# Shaping an antibody against a putative bacterial dehydratase

A phenylalanine, the first of an adjacent pair, sits just past the last helix of our target, a putative bacterial pterin-4-alpha-carbinolamine dehydratase. The site runs from this aromatic tail across a helical face of mixed hydrophobic and charged residues. Our binder is an antibody Fv with a heavy chain (HC) and a light chain (LC), each numbered sequentially. Every structure and outcome here is computed, with no measurement behind it.

Target sequence: MENLIENKCVPCSEGEERIQDSELSEYCLQIPEWKIIEEDGIKKLKRNFKFKNFIEALRFTNLVGNAAEEMHHHPVILTQWGKVEVTWWTHKIKGLHKNDFTMANKTDMLINSFFQ

Starting binder: VH: QVQLQQSDAELVKPGASVKISCKASGYTFTDNYMHWAKQKPEQGLEWIGYIKPSSGSTKYNEKFKGKATLTADKSSSTAYMQLNSLTSEDSAVYFCKRGFPGHWGQGTTLTVSS VL: DIQMTQSPASLSVSVGETVTITCRASENIIYTLAWYQQKQGKSPQLLVYAALFLADGVPSRFSGSGSGTQYSLKINSLQSEDFGSYYCQHLISYPLTFGGGTRLEIK

This is the structural model for those sequences.
Amino acid sequence: MENLIENKCVPCSEGEERIQDSELSEYCLQIPEWKIIEEDGIKKLKRNFKFKNFIEALRFTNLVGNAAEEMHHHPVILTQWGKVEVTWWTHKIKGLHKNDFTMANKTDMLINSFFQ
Amino acid sequence: QVQLQQSDAELVKPGASVKISCKASGYTFTDNYMHWAKQKPEQGLEWIGYIKPSSGSTKYNEKFKGKATLTADKSSSTAYMQLNSLTSEDSAVYFCKRGFPGHWGQGTTLTVSS
Amino acid sequence: DIQMTQSPASLSVSVGETVTITCRASENIIYTLAWYQQKQGKSPQLLVYAALFLADGVPSRFSGSGSGTQYSLKINSLQSEDFGSYYCQHLISYPLTFGGGTRLEIK
Repeated sequence: MENLIENKCVPCSEGEERIQDSELSEYCLQIPEWKIIEEDGIKKLKRNFKFKNFIEALRFTNLVGNAAEEMHHHPVILTQWGKVEVTWWTHKIKGLHKNDFTMANKTDMLINSFFQ
Repeated sequence: QVQLQQSDAELVKPGASVKISCKASGYTFTDNYMHWAKQKPEQGLEWIGYIKPSSGSTKYNEKFKGKATLTADKSSSTAYMQLNSLTSEDSAVYFCKRGFPGHWGQGTTLTVSS
Repeated sequence: DIQMTQSPASLSVSVGETVTITCRASENIIYTLAWYQQKQGKSPQLLVYAALFLADGVPSRFSGSGSGTQYSLKINSLQSEDFGSYYCQHLISYPLTFGGGTRLEIK
């Protein structure tokens, strides 16, 4: 299986295309724990993460936030006791861009480095 | 208490193979990846690879592909690393390490000598 | 592969002094860095994970800092039990490479 997911985010110009529905399954095979959801017509990548308490959930939240700042691509993060929900999509194109898969993969590396 | 108990030191001849064991206790063996690292005397550490005990899935540092083979036995909570075609460059201390929290085994010294 | 350049390679210091050890990554590693302590003849022990957080049981005189490609481990008011070797490791991508190590010797 070829690696379709890039290591870096790129600037997303307003003229860029969403990843086509026909391509999504191949991308998702490389991040199999993420689900594609649709909210208000916008496709997004979502994954839930479990922790033993709130402080560990908050530490993971901050790590994802720091990664988002470094990569200039930002998620929605919901943090609660023992659980963090991370959602990636690209506002400019109202859907999924290669950057979203890059950041989902990096989110997986962050959880793997601390909880795996 | 978490423990990673590795097999005893080995003295082997060039060209031989060795299988180092790492028995886990004090946590659920299948909840974490098991990593392996090499440390030559007076030198730094090299990451060899990991095994995911729940599935048997592995990932190797390219330097160790063909040299190391990682396996796990869920029933005995034991991870193994086999090293093949041994040379003097393989003489080192080898550690198993739980992925997180990063608990390390005590190390297994391998001496390859003619 | 991401290269981890650790400095200094060795350091002789007195008890009570403050020590800073640095690791530079060849690429942005986004806080995915661990620090380990290895005393002579022993296995490494985790000190800091995610660049910033102390592992359980680690004294507060240890602290981690940094971002991007530059990270540091600081030991305030060095104690006699702190001598040994220190290693960083990144965990952002495979292979999970270590820094070359810092030998900390009591003068």

The starting HC meets the target's tail, Phe114 to Gln116, while the LC lies across the helices. This design is our initial lead. Each candidate adds paired substitutions to the current lead and is compared with it.

## Leucine in place of HC Phe100, isoleucine in place of LC Phe53

If these substitutions go ahead, the current lead is predicted to remain the better binder. HC Phe100, in CDR-H3, packs against target Phe114 and Phe115, whereas leucine makes a backbone hydrogen bond with Phe115. In CDR-L2, isoleucine gives up the ring's contact with target Arg59 and only grazes Phe114. LC Tyr49 also loses its hydrogen bond to Arg59. Flat rings may suit these aromatic and arginine partners better than branched chains do.

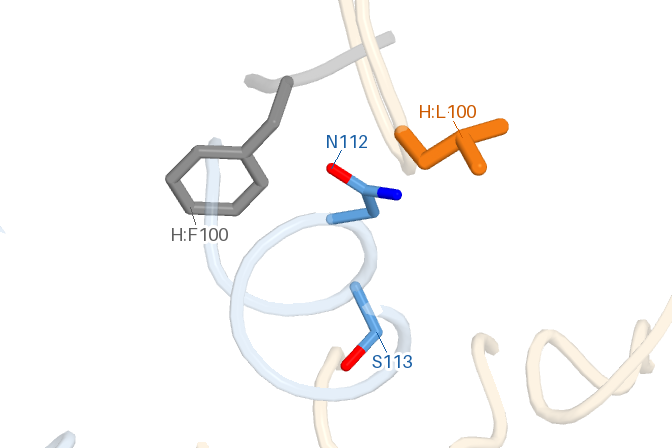
Leucine in place of HC Phe100 near target Asn112 and Ser113, with the old binder overlaid on the new pose (old side chain gray, new orange, target blue). These views use one predicted model apiece and draw its polar contacts as dashes; the text counts only contacts that most of the models share.

## Serine in place of LC Ile30, glycine in place of LC Phe53

This candidate falls far below the current lead in predicted binding. LC Ile30, in CDR-L1, rests against target Ala67, Met71 and Lys106, and LC Phe53 against Arg59. The candidate has no reliable pose, so we cannot read its contacts. Removing hydrophobic surface from both loops is a plausible cause.

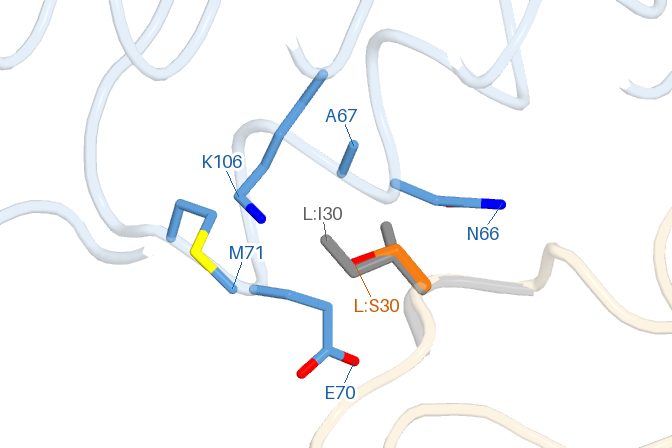
Serine in place of LC Ile30, overlaid on the earlier pose near target Ala67, Met71 and Lys106.

## Alanine in place of LC Thr32, phenylalanine in place of LC Ile92

These substitutions leave predicted affinity about the same. In CDR-L1, alanine contacts target Phe114 where threonine contacts Leu110. In CDR-L3, phenylalanine reaches target Lys106 where isoleucine only brushes Met109. LC Leu91 gains a backbone hydrogen bond to Ser113, but LC Ile30 leaves Met71. Gains and losses appear to cancel, and the lead stays.

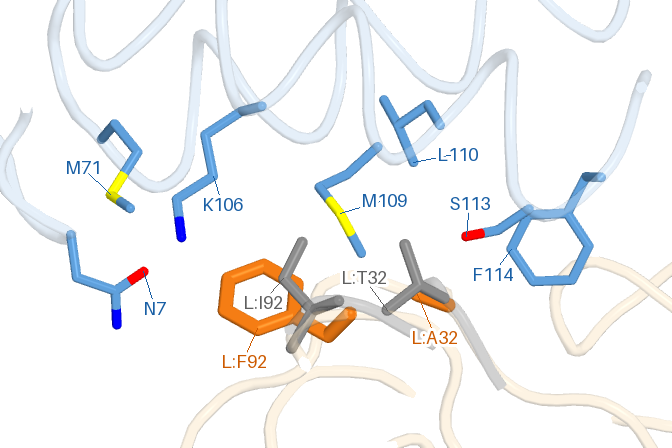
Alanine in place of LC Thr32 and phenylalanine in place of LC Ile92, near target Lys106, Leu110 and Phe114.

## Leucine in place of HC Tyr33, histidine in place of LC Tyr49

Computed affinity is roughly maintained, so neither substitution is kept. In CDR-H1, leucine loses the tyrosine's contact with target Gln116, though other binder residues now engage it. LC Tyr49, a framework residue, hydrogen-bonds to target Arg59 and packs against Phe114. Histidine keeps that packing and bonds to the Phe114 backbone instead, suggesting that another ring can serve here.

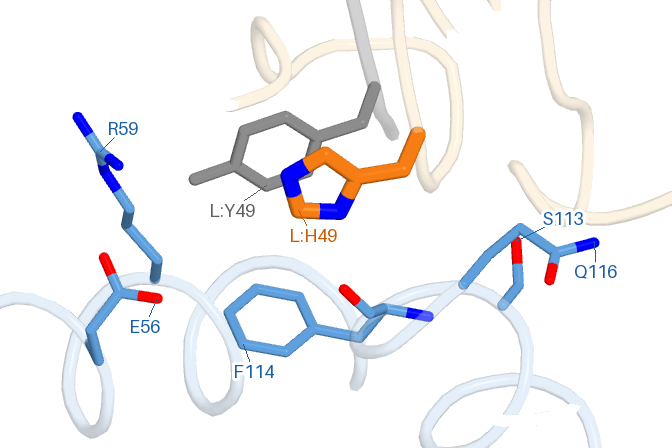
Histidine in place of LC Tyr49, near target Arg59 and Phe114.

## Valine in place of LC Asn28, proline in place of LC Ile92

The computed outcome is negative for binding. Valine cannot make the hydrogen bond that LC Asn28, in CDR-L1, offers target Glu70, although the LC Gly68 backbone picks one up. Proline packs against target Met109 and Asn112, improving on isoleucine's light touch, but neighboring LC Leu91 leaves Ser113. Proline's rigid backbone may be disturbing CDR-L3.

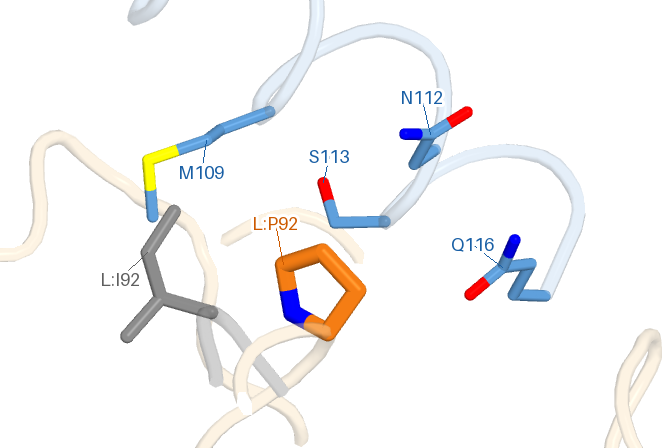
Proline in place of LC Ile92 near target Met109 and Asn112, with the old binder overlaid on the new pose.

## Serine in place of HC Tyr33, aspartate in place of LC Tyr49

With these substitutions, the current lead is expected to be the better binder by a wide margin. No dependable pose emerges to show what replaces the tyrosines' contacts with target Gln116, Arg59 and Phe114. Aspartate removes a ring from beside Phe114 and brings negative charge near target Glu56, both plausible costs, though the serine may contribute.

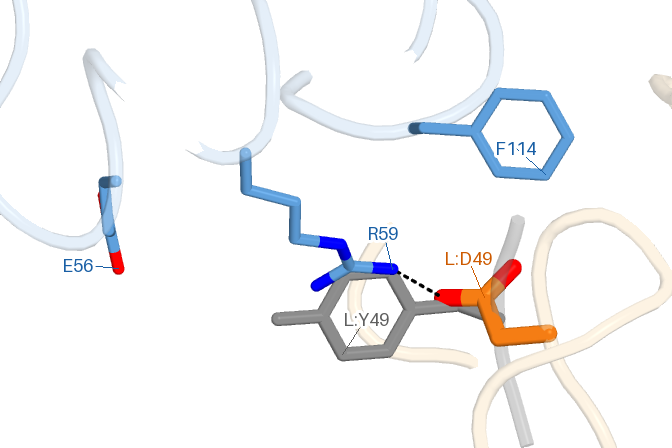
Aspartate in place of LC Tyr49, with target Glu56, Arg59 and Phe114.

## Aspartate in place of LC Tyr31, threonine in place of LC Phe53

This candidate underperforms the current lead in predicted binding. In CDR-L1, aspartate trades the tyrosine's packing on target Leu63 and Asn66 for a hydrogen bond to Asn66. Threonine barely reaches target Arg59, and LC Thr32 loses Leu110. The new bond may not repay the lost packing, especially with an acid close to target Glu70.

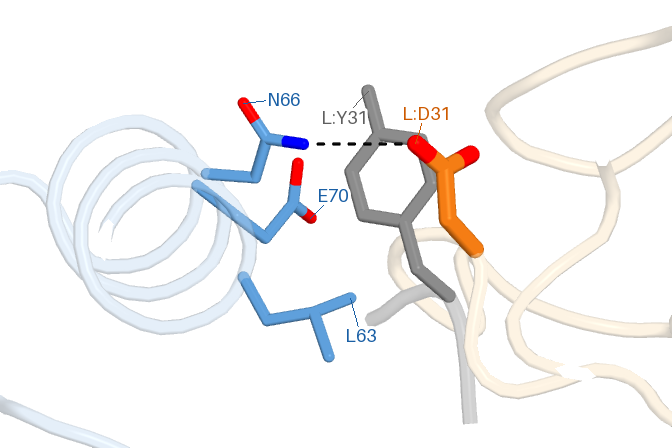
Aspartate in place of LC Tyr31, near target Leu63, Asn66 and Glu70.

## Isoleucine in place of LC Tyr49, methionine in place of LC Ile92

These substitutions lower predicted affinity. Isoleucine at LC 49 loses both the hydrogen bond to target Arg59 and the packing on Phe114. Methionine reaches target Lys106 where the original residue only skims Met109. Since histidine keeps Phe114 in contact from LC 49, the missing ring is a reasonable suspect.

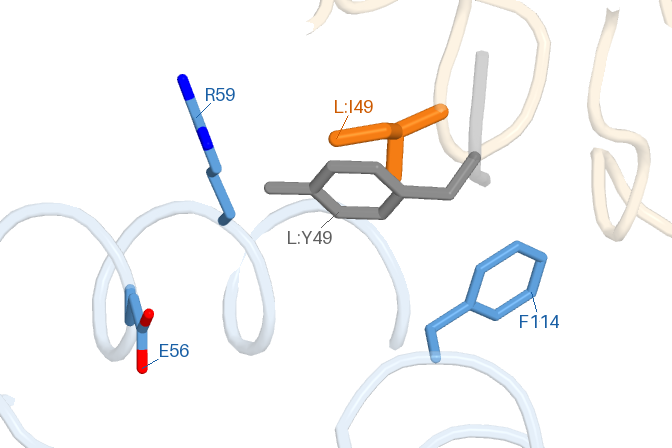
Isoleucine in place of LC Tyr49, near target Glu56, Arg59 and Phe114.

## Tryptophan in place of HC Phe100, histidine in place of LC Ala50

Modelled affinity decreases relative to the current lead. Tryptophan only grazes target Phe114, Phe115 and Gln116, so the larger ring apparently fits less well than phenylalanine. Histidine, in CDR-L2, retains alanine's contacts with target Leu63 and Phe114, but LC Thr32 loses Leu110. Extra bulk need not mean closer packing.

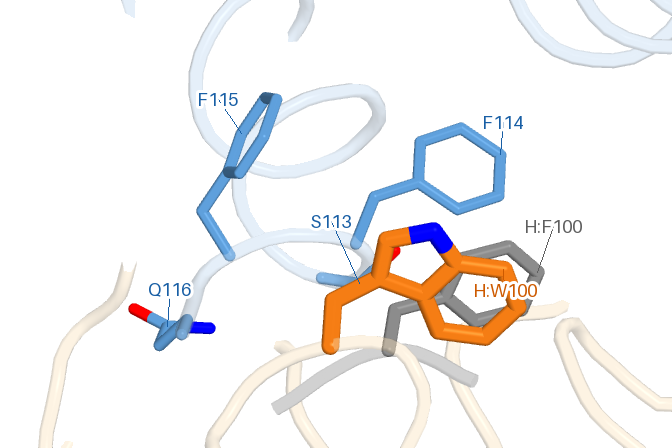
Tryptophan in place of HC Phe100, near target Phe114, Phe115 and Gln116.

## Asparagine in place of HC Tyr33, serine in place of LC Tyr31

The computed outcome is positive for binding, and this candidate becomes the current lead. Asparagine only brushes target Asn112 and Gln116, while HC Lys52 gains a hydrogen bond to Gln116. Serine gives up packing on target Leu63 and Asn66 and bonds to Glu70. The backbones of LC Gly68 and Leu91 bond to Glu70 and Ser113, respectively. Smaller side chains may allow a fit that outweighs the lost contacts with Arg59 and Leu110.

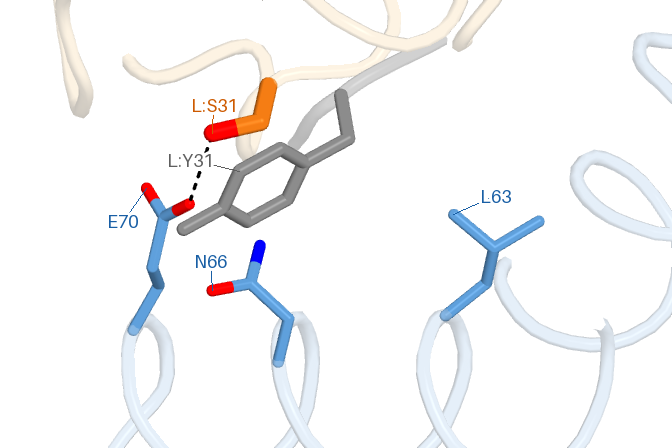
Serine in place of LC Tyr31, near target Leu63, Asn66 and Glu70.

## Tyrosine in place of HC Asn33, valine in place of HC Pro101

With these substitutions, the current lead is predicted to be outperformed, so both carry forward. The restored tyrosine has no stable target contact. Valine, in CDR-H3, packs against target Ser113 and Phe115, where proline makes no lasting contact. The pose shifts: HC Phe100 moves from target Phe114 to Asn112, HC Lys52 leaves Gln116 for a salt bridge with Glu33, and LC Asn28 bonds to Glu70. Valine's hydrophobic contact is an appealing explanation, but it is not tested alone.

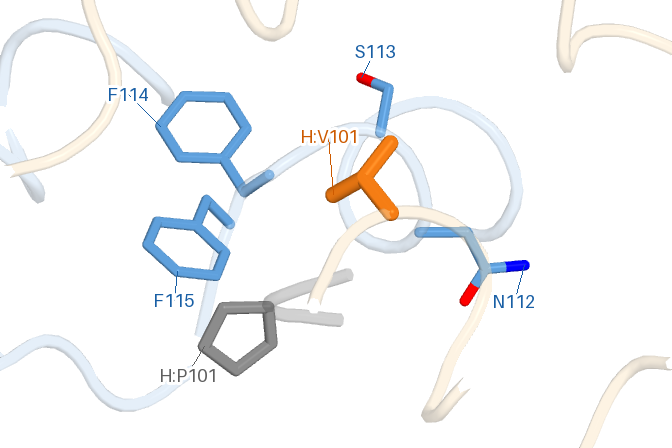
Valine in place of HC Pro101 near target Ser113 and Phe115, with the old binder overlaid on the new pose.

## Glutamate in place of LC Ser31, leucine in place of LC Tyr49

This candidate trails the current lead in predicted binding. In the shifted pose, LC Ser31 only grazes target Leu63, while LC Tyr49 bonds to Glu56 and packs against Phe114 and Phe115. Leucine retains only Phe114. Glutamate bonds to target Asn66, but LC Ile30 slides off Lys106 and Leu110 toward Asn66 and Glu70. Either the added acid or the lost ring could be responsible.

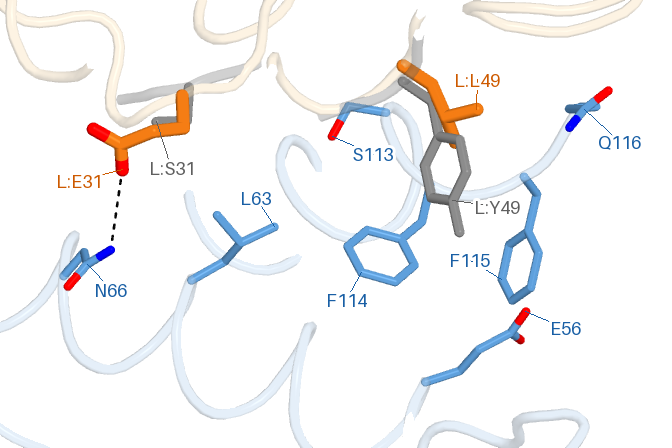
Glutamate in place of LC Ser31 and leucine in place of LC Tyr49, near target Glu56, Asn66, Phe114 and Phe115.

## Glutamine in place of HC Phe100, alanine in place of LC Ser93

These substitutions reduce expected affinity. Glutamine still packs against target Asn112, and alanine, in CDR-L3, touches Met109 as lightly as serine does. The losses lie elsewhere: LC Ile30 leaves target Lys106 and Leu110, and LC Ile92 leaves Met109. The local contacts do not explain why.

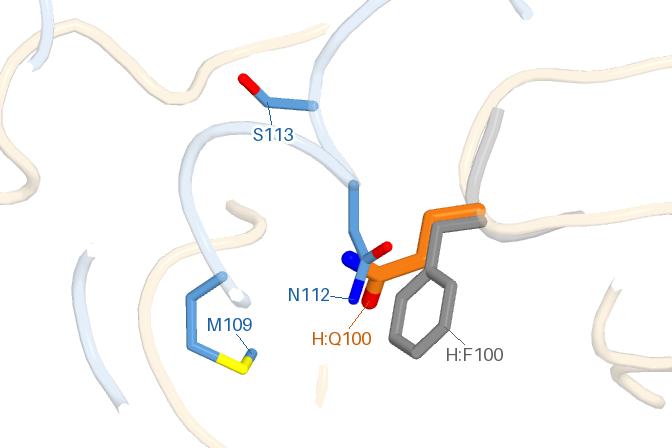
Glutamine in place of HC Phe100, near target Met109, Asn112 and Ser113.

## Glutamine in place of LC Asn28, valine in place of LC Ile30

Predicted affinity holds about steady, and the lead stays. Glutamine packs against target Glu70 without asparagine's hydrogen bond. Valine keeps target Ala67 and adds Glu70, but gives up Lys106 and Leu110. A shorter hydrophobic side chain seems tolerable here, and the hydrogen bond looks dispensable.

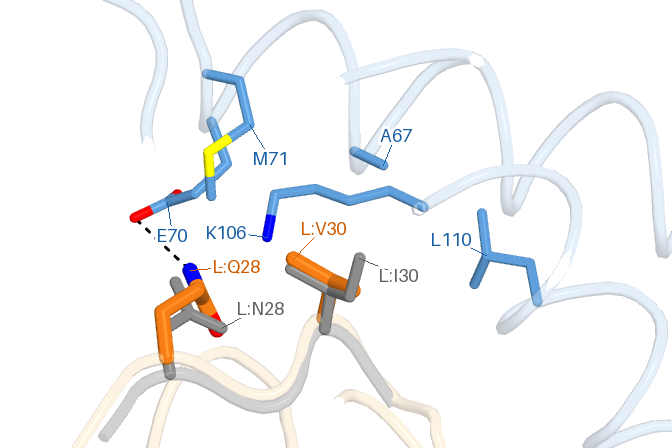
Glutamine in place of LC Asn28 and valine in place of LC Ile30, near target Ala67, Glu70 and Leu110.

## Phenylalanine in place of LC Tyr49, valine in place of LC Ile92

The computed outcome is essentially flat for binding, so neither is kept. Phenylalanine loses the hydrogen bond to target Glu56 but still packs against Phe114 and Phe115. Valine loosens isoleucine's contact with target Met109 and brushes Lys106. At LC 49, the ring appears to matter more than the hydroxyl.

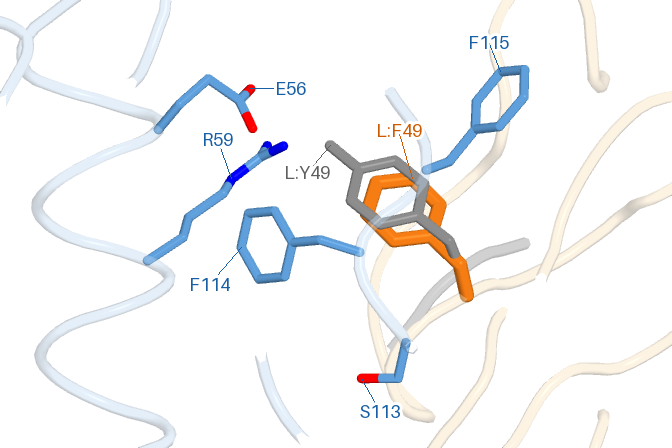
Phenylalanine in place of LC Tyr49, near target Glu56, Phe114 and Phe115.

## Glycine in place of LC Ser31, leucine in place of LC Ile92

With these substitutions, the current lead is expected to be surpassed, and this candidate takes over. Glycine, like serine, barely meets target Leu63, and it also brushes Arg59. Leucine exchanges packing on target Met109 for slight contacts with Lys106, Met109 and Leu110. The gains appear nearby: LC Ile30 loses Lys106 but packs against Leu63, LC Tyr49 packs against Glu56, and the LC Ala50 backbone bonds to Arg59. The pair may let these neighbors settle against the helix.

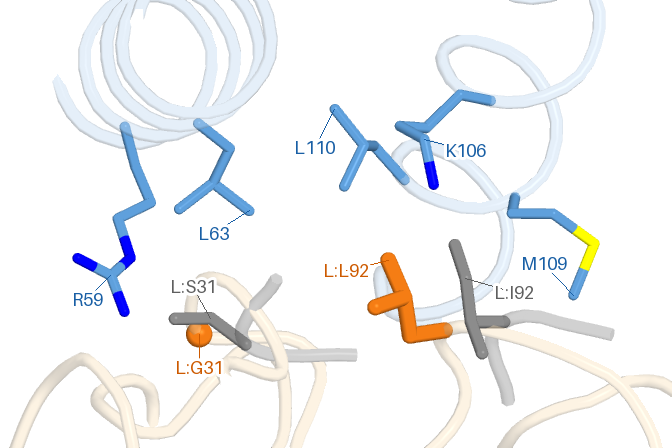
Glycine in place of LC Ser31 and leucine in place of LC Ile92, near target Arg59, Leu63, Met109 and Leu110.

## Glutamate in place of HC Val101, valine in place of LC Leu91

This candidate is predicted to bind far less well than the current lead. Glutamate only skims target Phe115 and Gln116, losing valine's packing on Ser113 and Phe115. In CDR-L3, the new valine keeps target Ser113 and adds Asn112. The pose shifts, and although HC Gly99 and Phe100 gain tail contacts, HC Arg98 loses its bond to the Gln116 backbone, HC His103 leaves Phe115, and LC Ile30 leaves Leu63. Placing a charge beside the aromatic tail is probably costly.

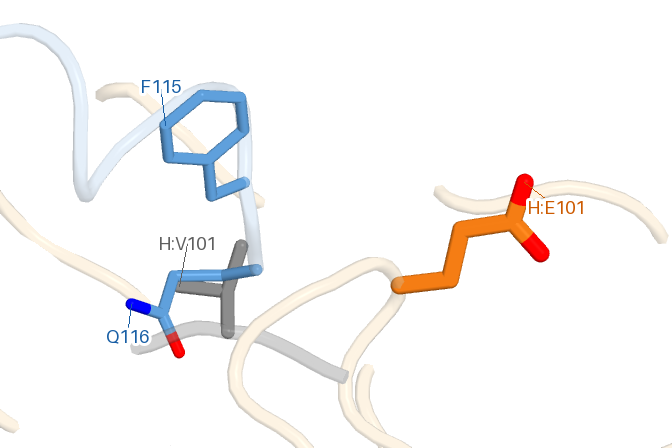
Glutamate in place of HC Val101 near target Phe115 and Gln116, with the old binder overlaid on the new pose.

## The final design

The best design carries valine in place of HC Pro101, glycine in place of LC Tyr31 and leucine in place of LC Ile92, with HC 33 back at tyrosine. It is predicted to bind far better than the start, and its interface is modelled with confidence.

Final binder: VH: QVQLQQSDAELVKPGASVKISCKASGYTFTDNYMHWAKQKPEQGLEWIGYIKPSSGSTKYNEKFKGKATLTADKSSSTAYMQLNSLTSEDSAVYFCKRGFVGHWGQGTTLTVSS VL: DIQMTQSPASLSVSVGETVTITCRASENIIGTLAWYQQKQGKSPQLLVYAALFLADGVPSRFSGSGSGTQYSLKINSLQSEDFGSYYCQHLLSYPLTFGGGTRLEIK

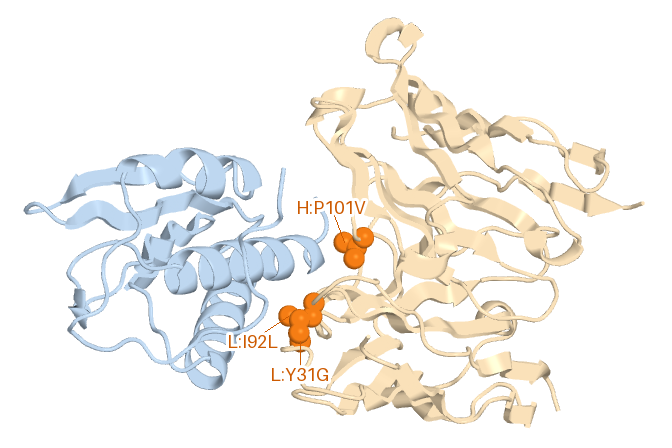
The final complex, with the target pale blue, the binder pale orange and side chains that differ from the start as orange spheres.

## What this target wants

Because the substitutions come in pairs, preferences at single positions are inferences. The predictions favor surrounding target Phe114 and Phe115 with uncharged packing surfaces: an aromatic ring at LC 49, valine at HC 101, and phenylalanine at LC 53, which also covers Ile55, Glu56 and Arg59. They favor keeping HC Phe100, which rests on target Asn112.

Along the helices, they favor a branched hydrophobic residue at LC 30, facing target Leu63, Ala67 and Leu110, and a small neutral one at LC 31. Leucine serves at LC 92, though that position shows no simple rule. Salt bridges from HC Lys52 to target Glu33 and from LC Asp56 to target Lys52 complete the modelled interface, but neither is tested directly.

The predictions argue against acids at LC 31, LC 49 and HC 101, and against giving up the rings at LC 49, LC 53 and HC 100.